User: The target is the C-terminal domain-containing protein of the Fic-like (filamentation induced by cAMP) type from Bacillota, or possibly one domain of it: MNHNLVGDIHQVTHQDAELSTVSEQILAFCTKTKSKKELAAFCGFKDLRNFTLKHINPLLESGQLEMTIPDKPKSRNQKYITVHSE

The starting binder is a nanobody: EVQLVESGGGLVQPGGSLRLSCAASGFTFSKKAMSWVRQAPGKGLEWIGRIATNGHTRYNPSLESLVTISRDNSKNTLYLQMNSLRAEDTATYYCARVNWALILGVNDFGLDVWGQGTTVTVSS

The two are predicted to dock like this:
Amino acid sequence: MNHNLVGDIHQVTHQDAELSTVSEQILAFCTKTKSKKELAAFCGFKDLRNFTLKHINPLLESGQLEMTIPDKPKSRNQKYITVHSE
Amino acid sequence: EVQLVESGGGLVQPGGSLRLSCAASGFTFSKKAMSWVRQAPGKGLEWIGRIATNGHTRYNPSLESLVTISRDNSKNTLYLQMNSLRAEDTATYYCARVNWALILGVNDFGLDVWGQGTTVTVSS
């Protein structure tokens, strides 16, 4: 169950083995552009297809992550960057 | 039954503007990213842009200054605003639903449901 951090008593900055869901790790790592392979390696995934389907694609769906070459989704030069709120 | 129905096409003079609509039914529109694609006569498909569920947009860089995609989730409707139209913008315009899993396959834009298209003709 997710919780409001009432009064910010939860010590998020000290540790958080679970602080970073895979999605949060991706978004924090992609403050600069990253390739899909870099993202999988950073998050500890060997299966790039499964990593993409489960973790990258939902972030693209929601708009939290975007492609740097959006008109060529299969480009070998494709990278990903975290969307800053507009 | 999942359906997408485009409307708003027609004849427009060069320099003119046109707003296309796409009415969606049969699925939860607010939970799906959506796209516009066009096809000029005798040409291949050209991706125009995409809008995510939170409203963030990405465009084909070559068209970015000419188009704006928006959505109204309360009306299950996707829009394409086109300005400063040129003869080369003559095409059939399709709205389509994004399925990110398809990008790993043969579908270049990851689009699983397409509308019938609406034709825009830019001519003096």
């Amino acid at each position: 169950m997710n919780h409001n951090l009432v009064g910010d008593i939860h010590q998020v900055t000290h540790q958080d083995a679970e602080l970073s869901t895979v999605s949060e790790q991706i978004l924090a790592f992609c403050t600069k552009t990253k390739s899909k392979k870099e993202l999988a390696a950073f998050c500890g995934f060997k299966d790039l297809r499964n990593f993409t389907l489960k973790h990258i694609n939902p972030l693209l769906e929601s708009g939290q992550l975007e492609m740097t070459i959006p008109d060529k989704p299969k480009s070998r030069n494709q990278k990903y960057i975290t969307v800053h709120s507009e | 039954e999942v359906q997408l129905v485009e409307s708003g096409g027609g004849l427009v003079q060069p320099g003119g503007s046109l707003r296309l609509s796409c009415a969606a039914s049969g699925f939860t529109f607010s939970k799906k990213a959506m796209s516009w694609v066009r096809q000029a006569p005798g040409k291949g498909l050209e991706w125009i842009g995409r809008i995510a569920t939170n409203g963030h947009t990405r465009y084909n860089p070559s068209l970015e200054s000419l188009v704006t995609i928006s959505r109204d989730n309360s009306k299950n409707t996707l829009y394409l605003q086109m300005n400063s139209l040129r003869a080369e913008d003559t095409a059939t315009y399709y709205c389509a639903r994004v399925n990110w899993a398809l990008i790993l396959g043969v579908n270049d834009f990851g689009l699983d449901v397409w509308g019938q298209g609406t034709t825009v003709t830019v001519s003096s």

Where does it sit?

Reply: Its CDR1 and CDR2 loops meet a helix end around target Glu61 and Ser62, with CDR2 extending to the strand at Glu66. CDR3 lies along the helix and reaches the target loop carrying Pro73 and Lys74, while the framework touches target Pro70 and Asp71. These structures and all binding changes are computed predictions, not observations. Numbering runs sequentially along each chain, without an antibody scheme.

User: Binder Lys32 in CDR1 forms a salt bridge with target Glu61. Does binding get worse or better with Lys32His?

Reply: Far worse, the prediction says, and no reliable pose emerges. Histidine is shorter and mostly uncharged, so it probably cannot maintain the bridge.

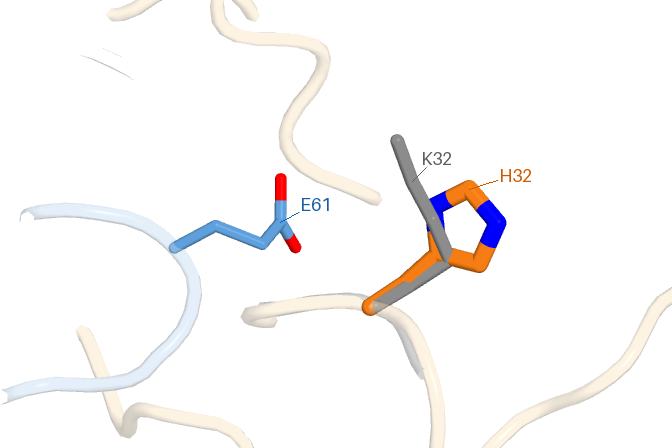
Lys32His overlaid on the baseline pose near target Glu61, with the old side chain gray, the new one orange and target residues blue. Throughout, dashed lines are the polar contacts of just the one model drawn; the discussion ignores those that don't recur across predictions.

User: In CDR2, Ala52 grazes target Leu60 through Gly63, while Asn54 hydrogen-bonds to the target's Ser62 backbone and rests against Ser62 and Gly63. Is Ala52Asn with Asn54Tyr a gain, a loss or neutral?

Reply: A large predicted loss, with no dependable placement. Both swaps add bulk and may crowd the helix end, but their effects cannot be separated.

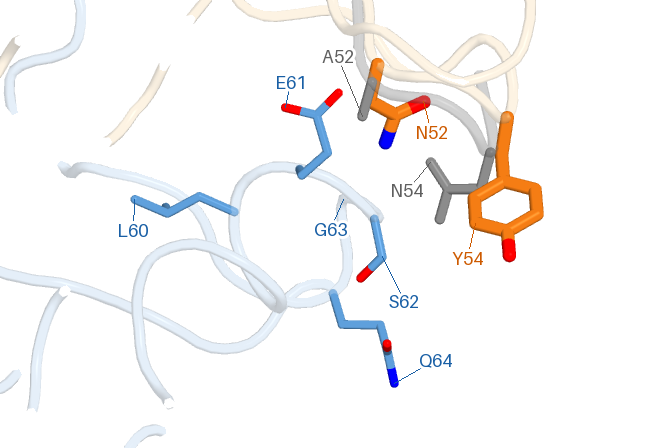
Ala52Asn and Asn54Tyr beside target Leu60 through Gln64.

User: Trp100 in CDR3 lies against target Asn57, Leu60, Glu61 and Met67, and hydrogen-bonds to Glu61. Would Trp100Thr bind less well than the baseline?

Reply: Yes, it is predicted to bind far less well. Its pose is uncertain, and threonine is probably too small to cover this patch.

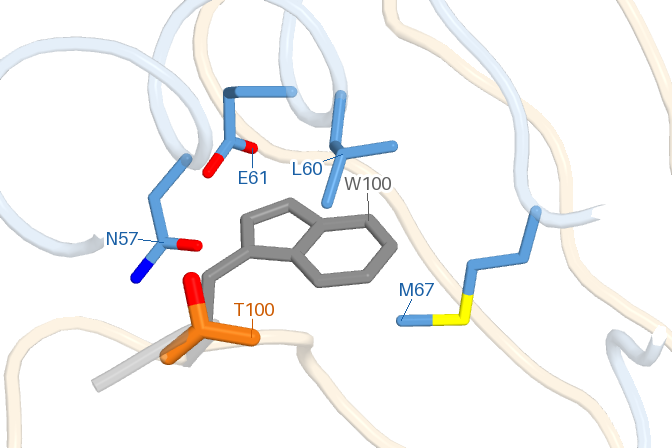
Trp100Thr overlaid on the baseline pose, with target Asn57, Leu60, Glu61 and Met67.

User: Ala52Met alone replaces the alanine skimming target Leu60 through Gly63. Worse or better?

Reply: Much worse, by the prediction. No convincing complex forms, perhaps because a long side chain cannot fit so close to the target backbone.

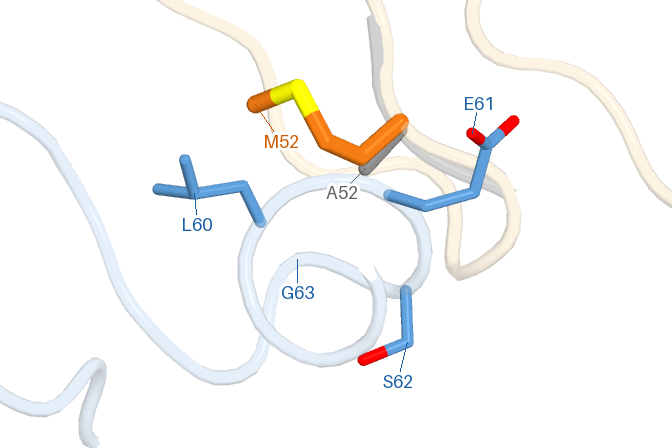
Ala52Met beside target Leu60, Glu61, Ser62 and Gly63.

User: Lys32Arg with Trp100Tyr changes both the bridge to target Glu61 and the ring lying on the helix. Gain, loss or neutral?

Reply: A large computed loss, without a trustworthy pose. Charge and aromaticity survive, so arginine's shape or tyrosine's hydroxyl might be responsible, but neither is isolated.

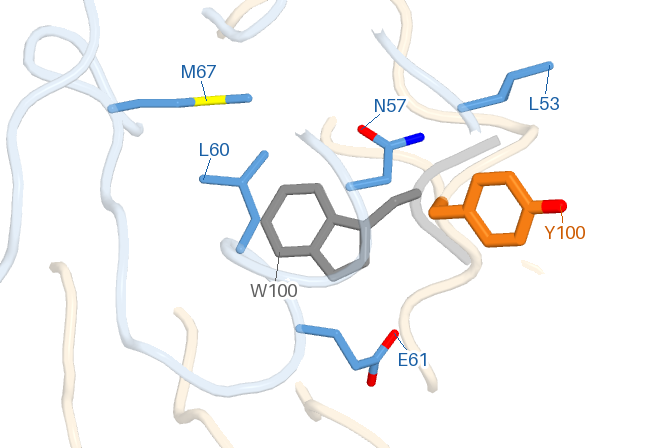
Trp100Tyr overlaid on the baseline pose, with target Leu53, Asn57, Leu60, Glu61 and Met67.

User: The backbone of binder Ala33 hydrogen-bonds to target Glu61, and binder Ala101 brushes target Leu53 and Asn57. Would Ala33Leu with Ala101Tyr bind less well?

Reply: Yes, predicted binding falls, though less steeply than for the preceding mutants. The new contacts are unclear, but either larger residue could hold its loop away from the helix.

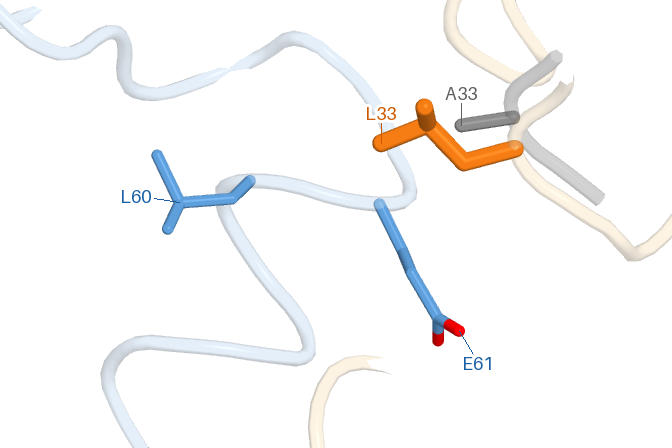
Ala33Leu beside target Leu60 and Glu61.

User: Ala52Tyr puts a ring where alanine lightly meets the helix end. Does binding get worse or better?

Reply: It is expected to get far worse, with no settled pose. Every mutant so far that enlarges position 52 fares badly, suggesting a tight space.

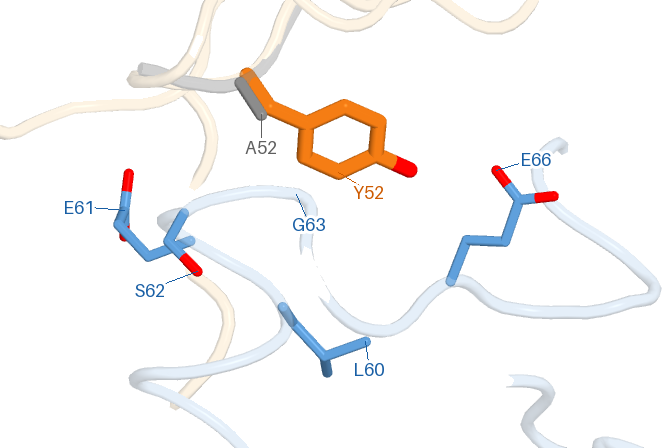
Ala52Tyr with target Leu60 through Gly63 and Glu66.

User: Thr53 in CDR2 sits against target Glu61, and their backbones share a hydrogen bond. How would you label Thr53Asn?

Reply: As a large predicted loss, with no reliable placement. Asparagine has the same backbone groups, so threonine's branched side chain may be what holds the loop in shape. The starting design remains the baseline.

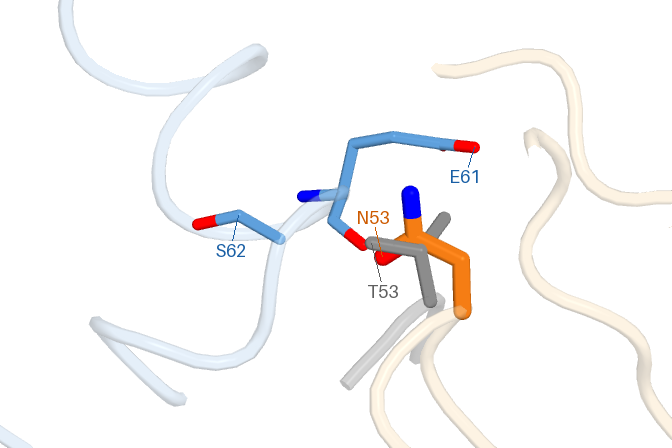
Thr53Asn beside target Glu61 and Ser62.

User: Trp100Phe replaces the ring touching target Asn57, Leu60, Glu61 and Met67. Would it bind less well than the baseline?

Reply: No, it is predicted to bind better, and becomes the baseline. Phe100 still touches Asn57, Leu60 and Glu61, but gives up Met67 and the hydrogen bond. Binder Leu104 now reaches target Arg49, and binder Phe109 reaches target Pro73. A smaller, wholly nonpolar ring may let CDR3 settle more snugly.

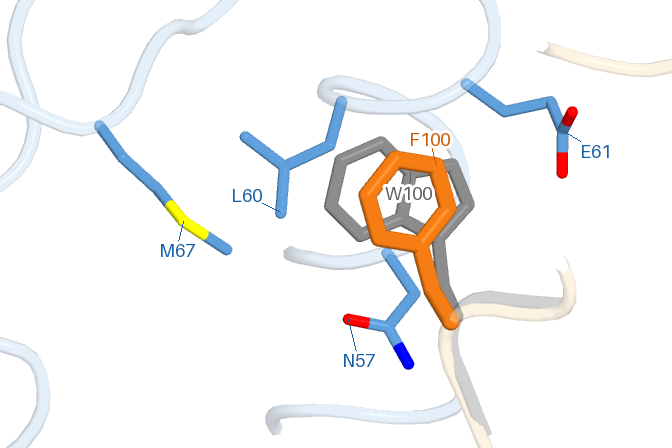
Trp100Phe with target Asn57, Leu60, Glu61 and Met67.

User: Ile103 in CDR3 leans on target Pro73. Is binding worse or better with Ile103Leu?

Reply: Better, according to the prediction, so the swap is kept. Leu103 touches both Pro73 and Lys74 of the target. Moving the branch farther from the backbone apparently suits this loop's surface.

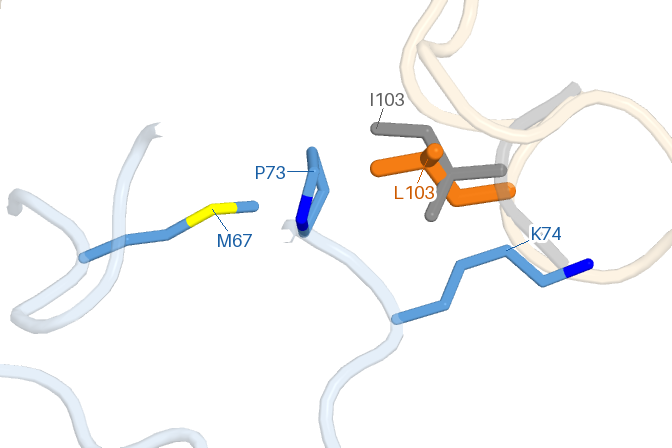
Ile103Leu with target Met67, Pro73 and Lys74.

User: Asn54His changes the residue that bonds to the target's Ser62 backbone and contacts Gly63. Gain, loss or neutral?

Reply: Neutral in the prediction, so the baseline stays. His54 only grazes Ser62 and lacks the hydrogen bonds. The contacts do not explain why that costs so little.

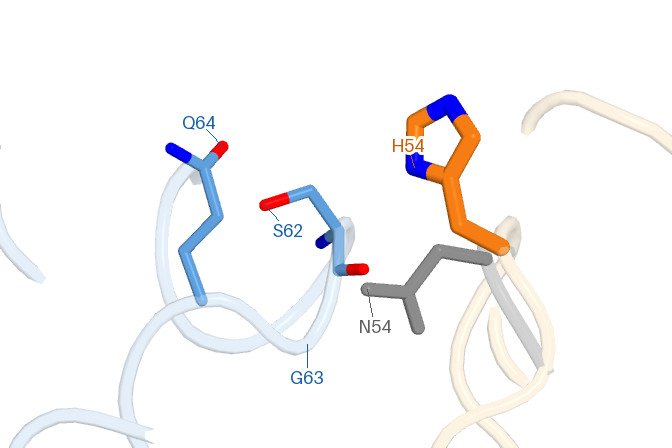
Asn54His beside target Ser62, Gly63 and Gln64.

User: In the current baseline, Phe100 contacts target Asn57, Leu60, Glu61 and Met67. Would Phe100Leu bind less well?

Reply: Yes, far less well as modelled, and its position is unresolved. Leucine is also hydrophobic, so the patch seems to need a ring's broad, flat face.

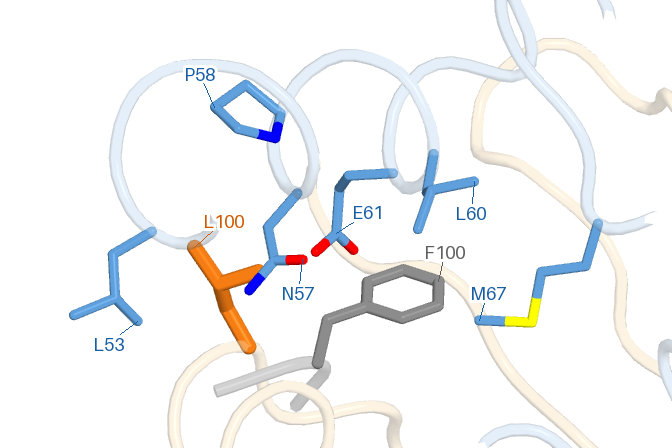
Phe100Leu overlaid on the baseline pose, with target residues including Asn57, Leu60, Glu61 and Met67.

User: Binder Asn54 meets target Ser62 and Gly63, while Val106 in CDR3 just reaches target Lys74. Is Asn54Ser with Val106Asp worse or better?

Reply: Predicted binding is better, and both swaps enter the baseline. Ser54 keeps the hydrogen bonds to Ser62 but not the packing, and binder Ala52 now rests on Ser62. Asp106 still only brushes Lys74. Serine may let CDR2 sit closer, and aspartate may attract the lysine, but neither can take the credit alone.

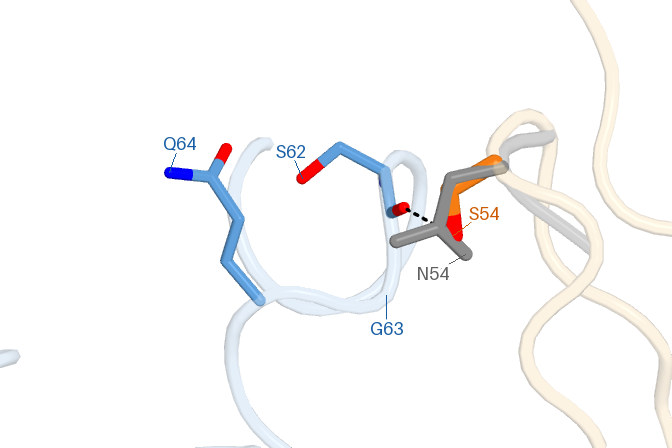
Asn54Ser beside target Ser62, Gly63 and Gln64.

User: Binder Leu103 lies against target Pro73 and Lys74. Label Leu103Asn as gain, loss or neutral.

Reply: A large predicted loss. Asn103 finds no lasting contact, and binder Asn60 loses target Asp71, although Phe100 picks up target Met67. A polar amide probably suits the proline ring and lysine's carbon chain poorly.

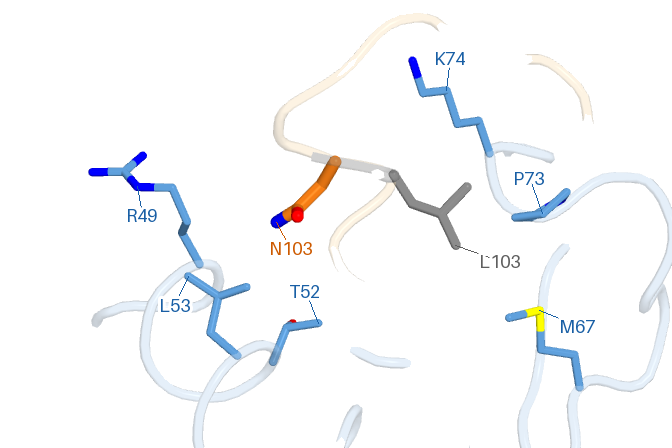
Leu103Asn with target Arg49, Thr52, Leu53, Met67, Pro73 and Lys74.

User: His56 in CDR2 hydrogen-bonds to target Glu66 and touches Val83. Would His56Tyr bind less well than the baseline?

Reply: No, it is expected to bind about as well, and histidine stays. Tyr56 lies against both target residues without the hydrogen bond, so added packing may offset that loss.

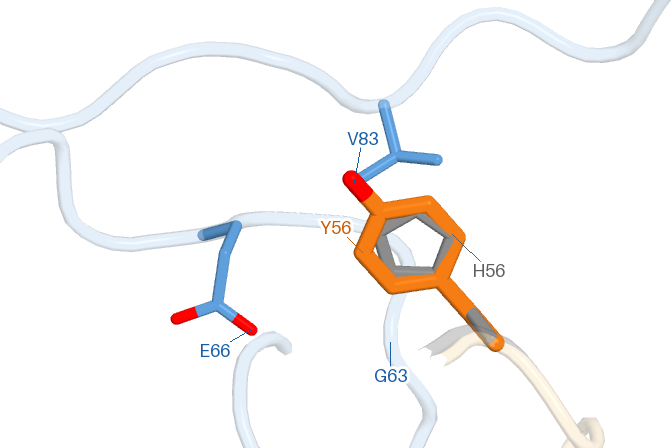
His56Tyr with target Gly63, Glu66 and Val83.

User: In CDR3, Leu104 rests on target Arg49 and Leu53, and Asn107 skims target Lys74. Does Leu104Ile with Asn107Arg make binding worse or better?

Reply: Far worse, as computed. Ile104 keeps only Arg49, Arg107 has no stable partner, and the backbone of binder Gly105 loses its hydrogen bond to Lys74. Isoleucine's branching could shift the loop, or arginine could repel the lysine; this mutant cannot distinguish them.

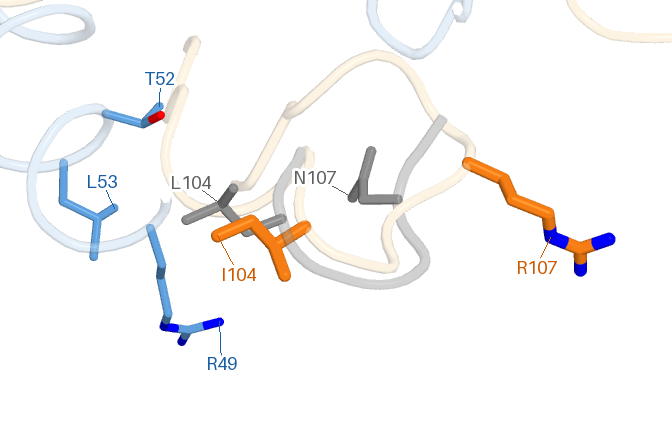
Leu104Ile and Asn107Arg with target Arg49, Thr52 and Leu53.

User: Which design is best overall?

Reply: The one carrying Asn54Ser, Trp100Phe, Ile103Leu and Val106Asp. It has a confidently modelled interface and is predicted to bind far better than the start.

Its sequence is: EVQLVESGGGLVQPGGSLRLSCAASGFTFSKKAMSWVRQAPGKGLEWIGRIATSGHTRYNPSLESLVTISRDNSKNTLYLQMNSLRAEDTATYYCARVNFALLLGDNDFGLDVWGQGTTVTVSS

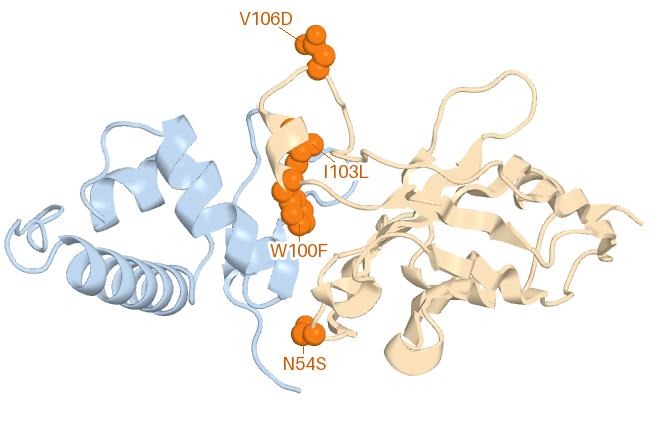
The whole final complex, with the target pale blue, the binder pale orange and side chains that differ from the start as orange spheres.

User: What does this target want from a binder?

Reply: The predictions favor a close fit around target Glu61 and Ser62: lysine at binder position 32 for the salt bridge, alanine at 52, and Ala33, Thr53 and Ser54 making backbone hydrogen bonds. Binder Arg58 bridges to target Glu66, and the framework covers target Pro70 and Asp71, though no swap tests these contacts.

In CDR3, they favor phenylalanine at 100 against the helix and leucine at 103 against target Pro73 and Lys74, with binder Leu104 and Gly105 retained. Asp106 is supported only together with Ser54. There is some latitude in CDR2, where histidine at 54 and tyrosine at 56 are each tolerated.

They disfavor histidine at 32, bulk at 52, asparagine at 53 or 103, and losing the ring at 100. Lys32Arg with Trp100Tyr, Ala33Leu with Ala101Tyr, and Leu104Ile with Asn107Arg are disfavored as pairs, with each swap's share unknown.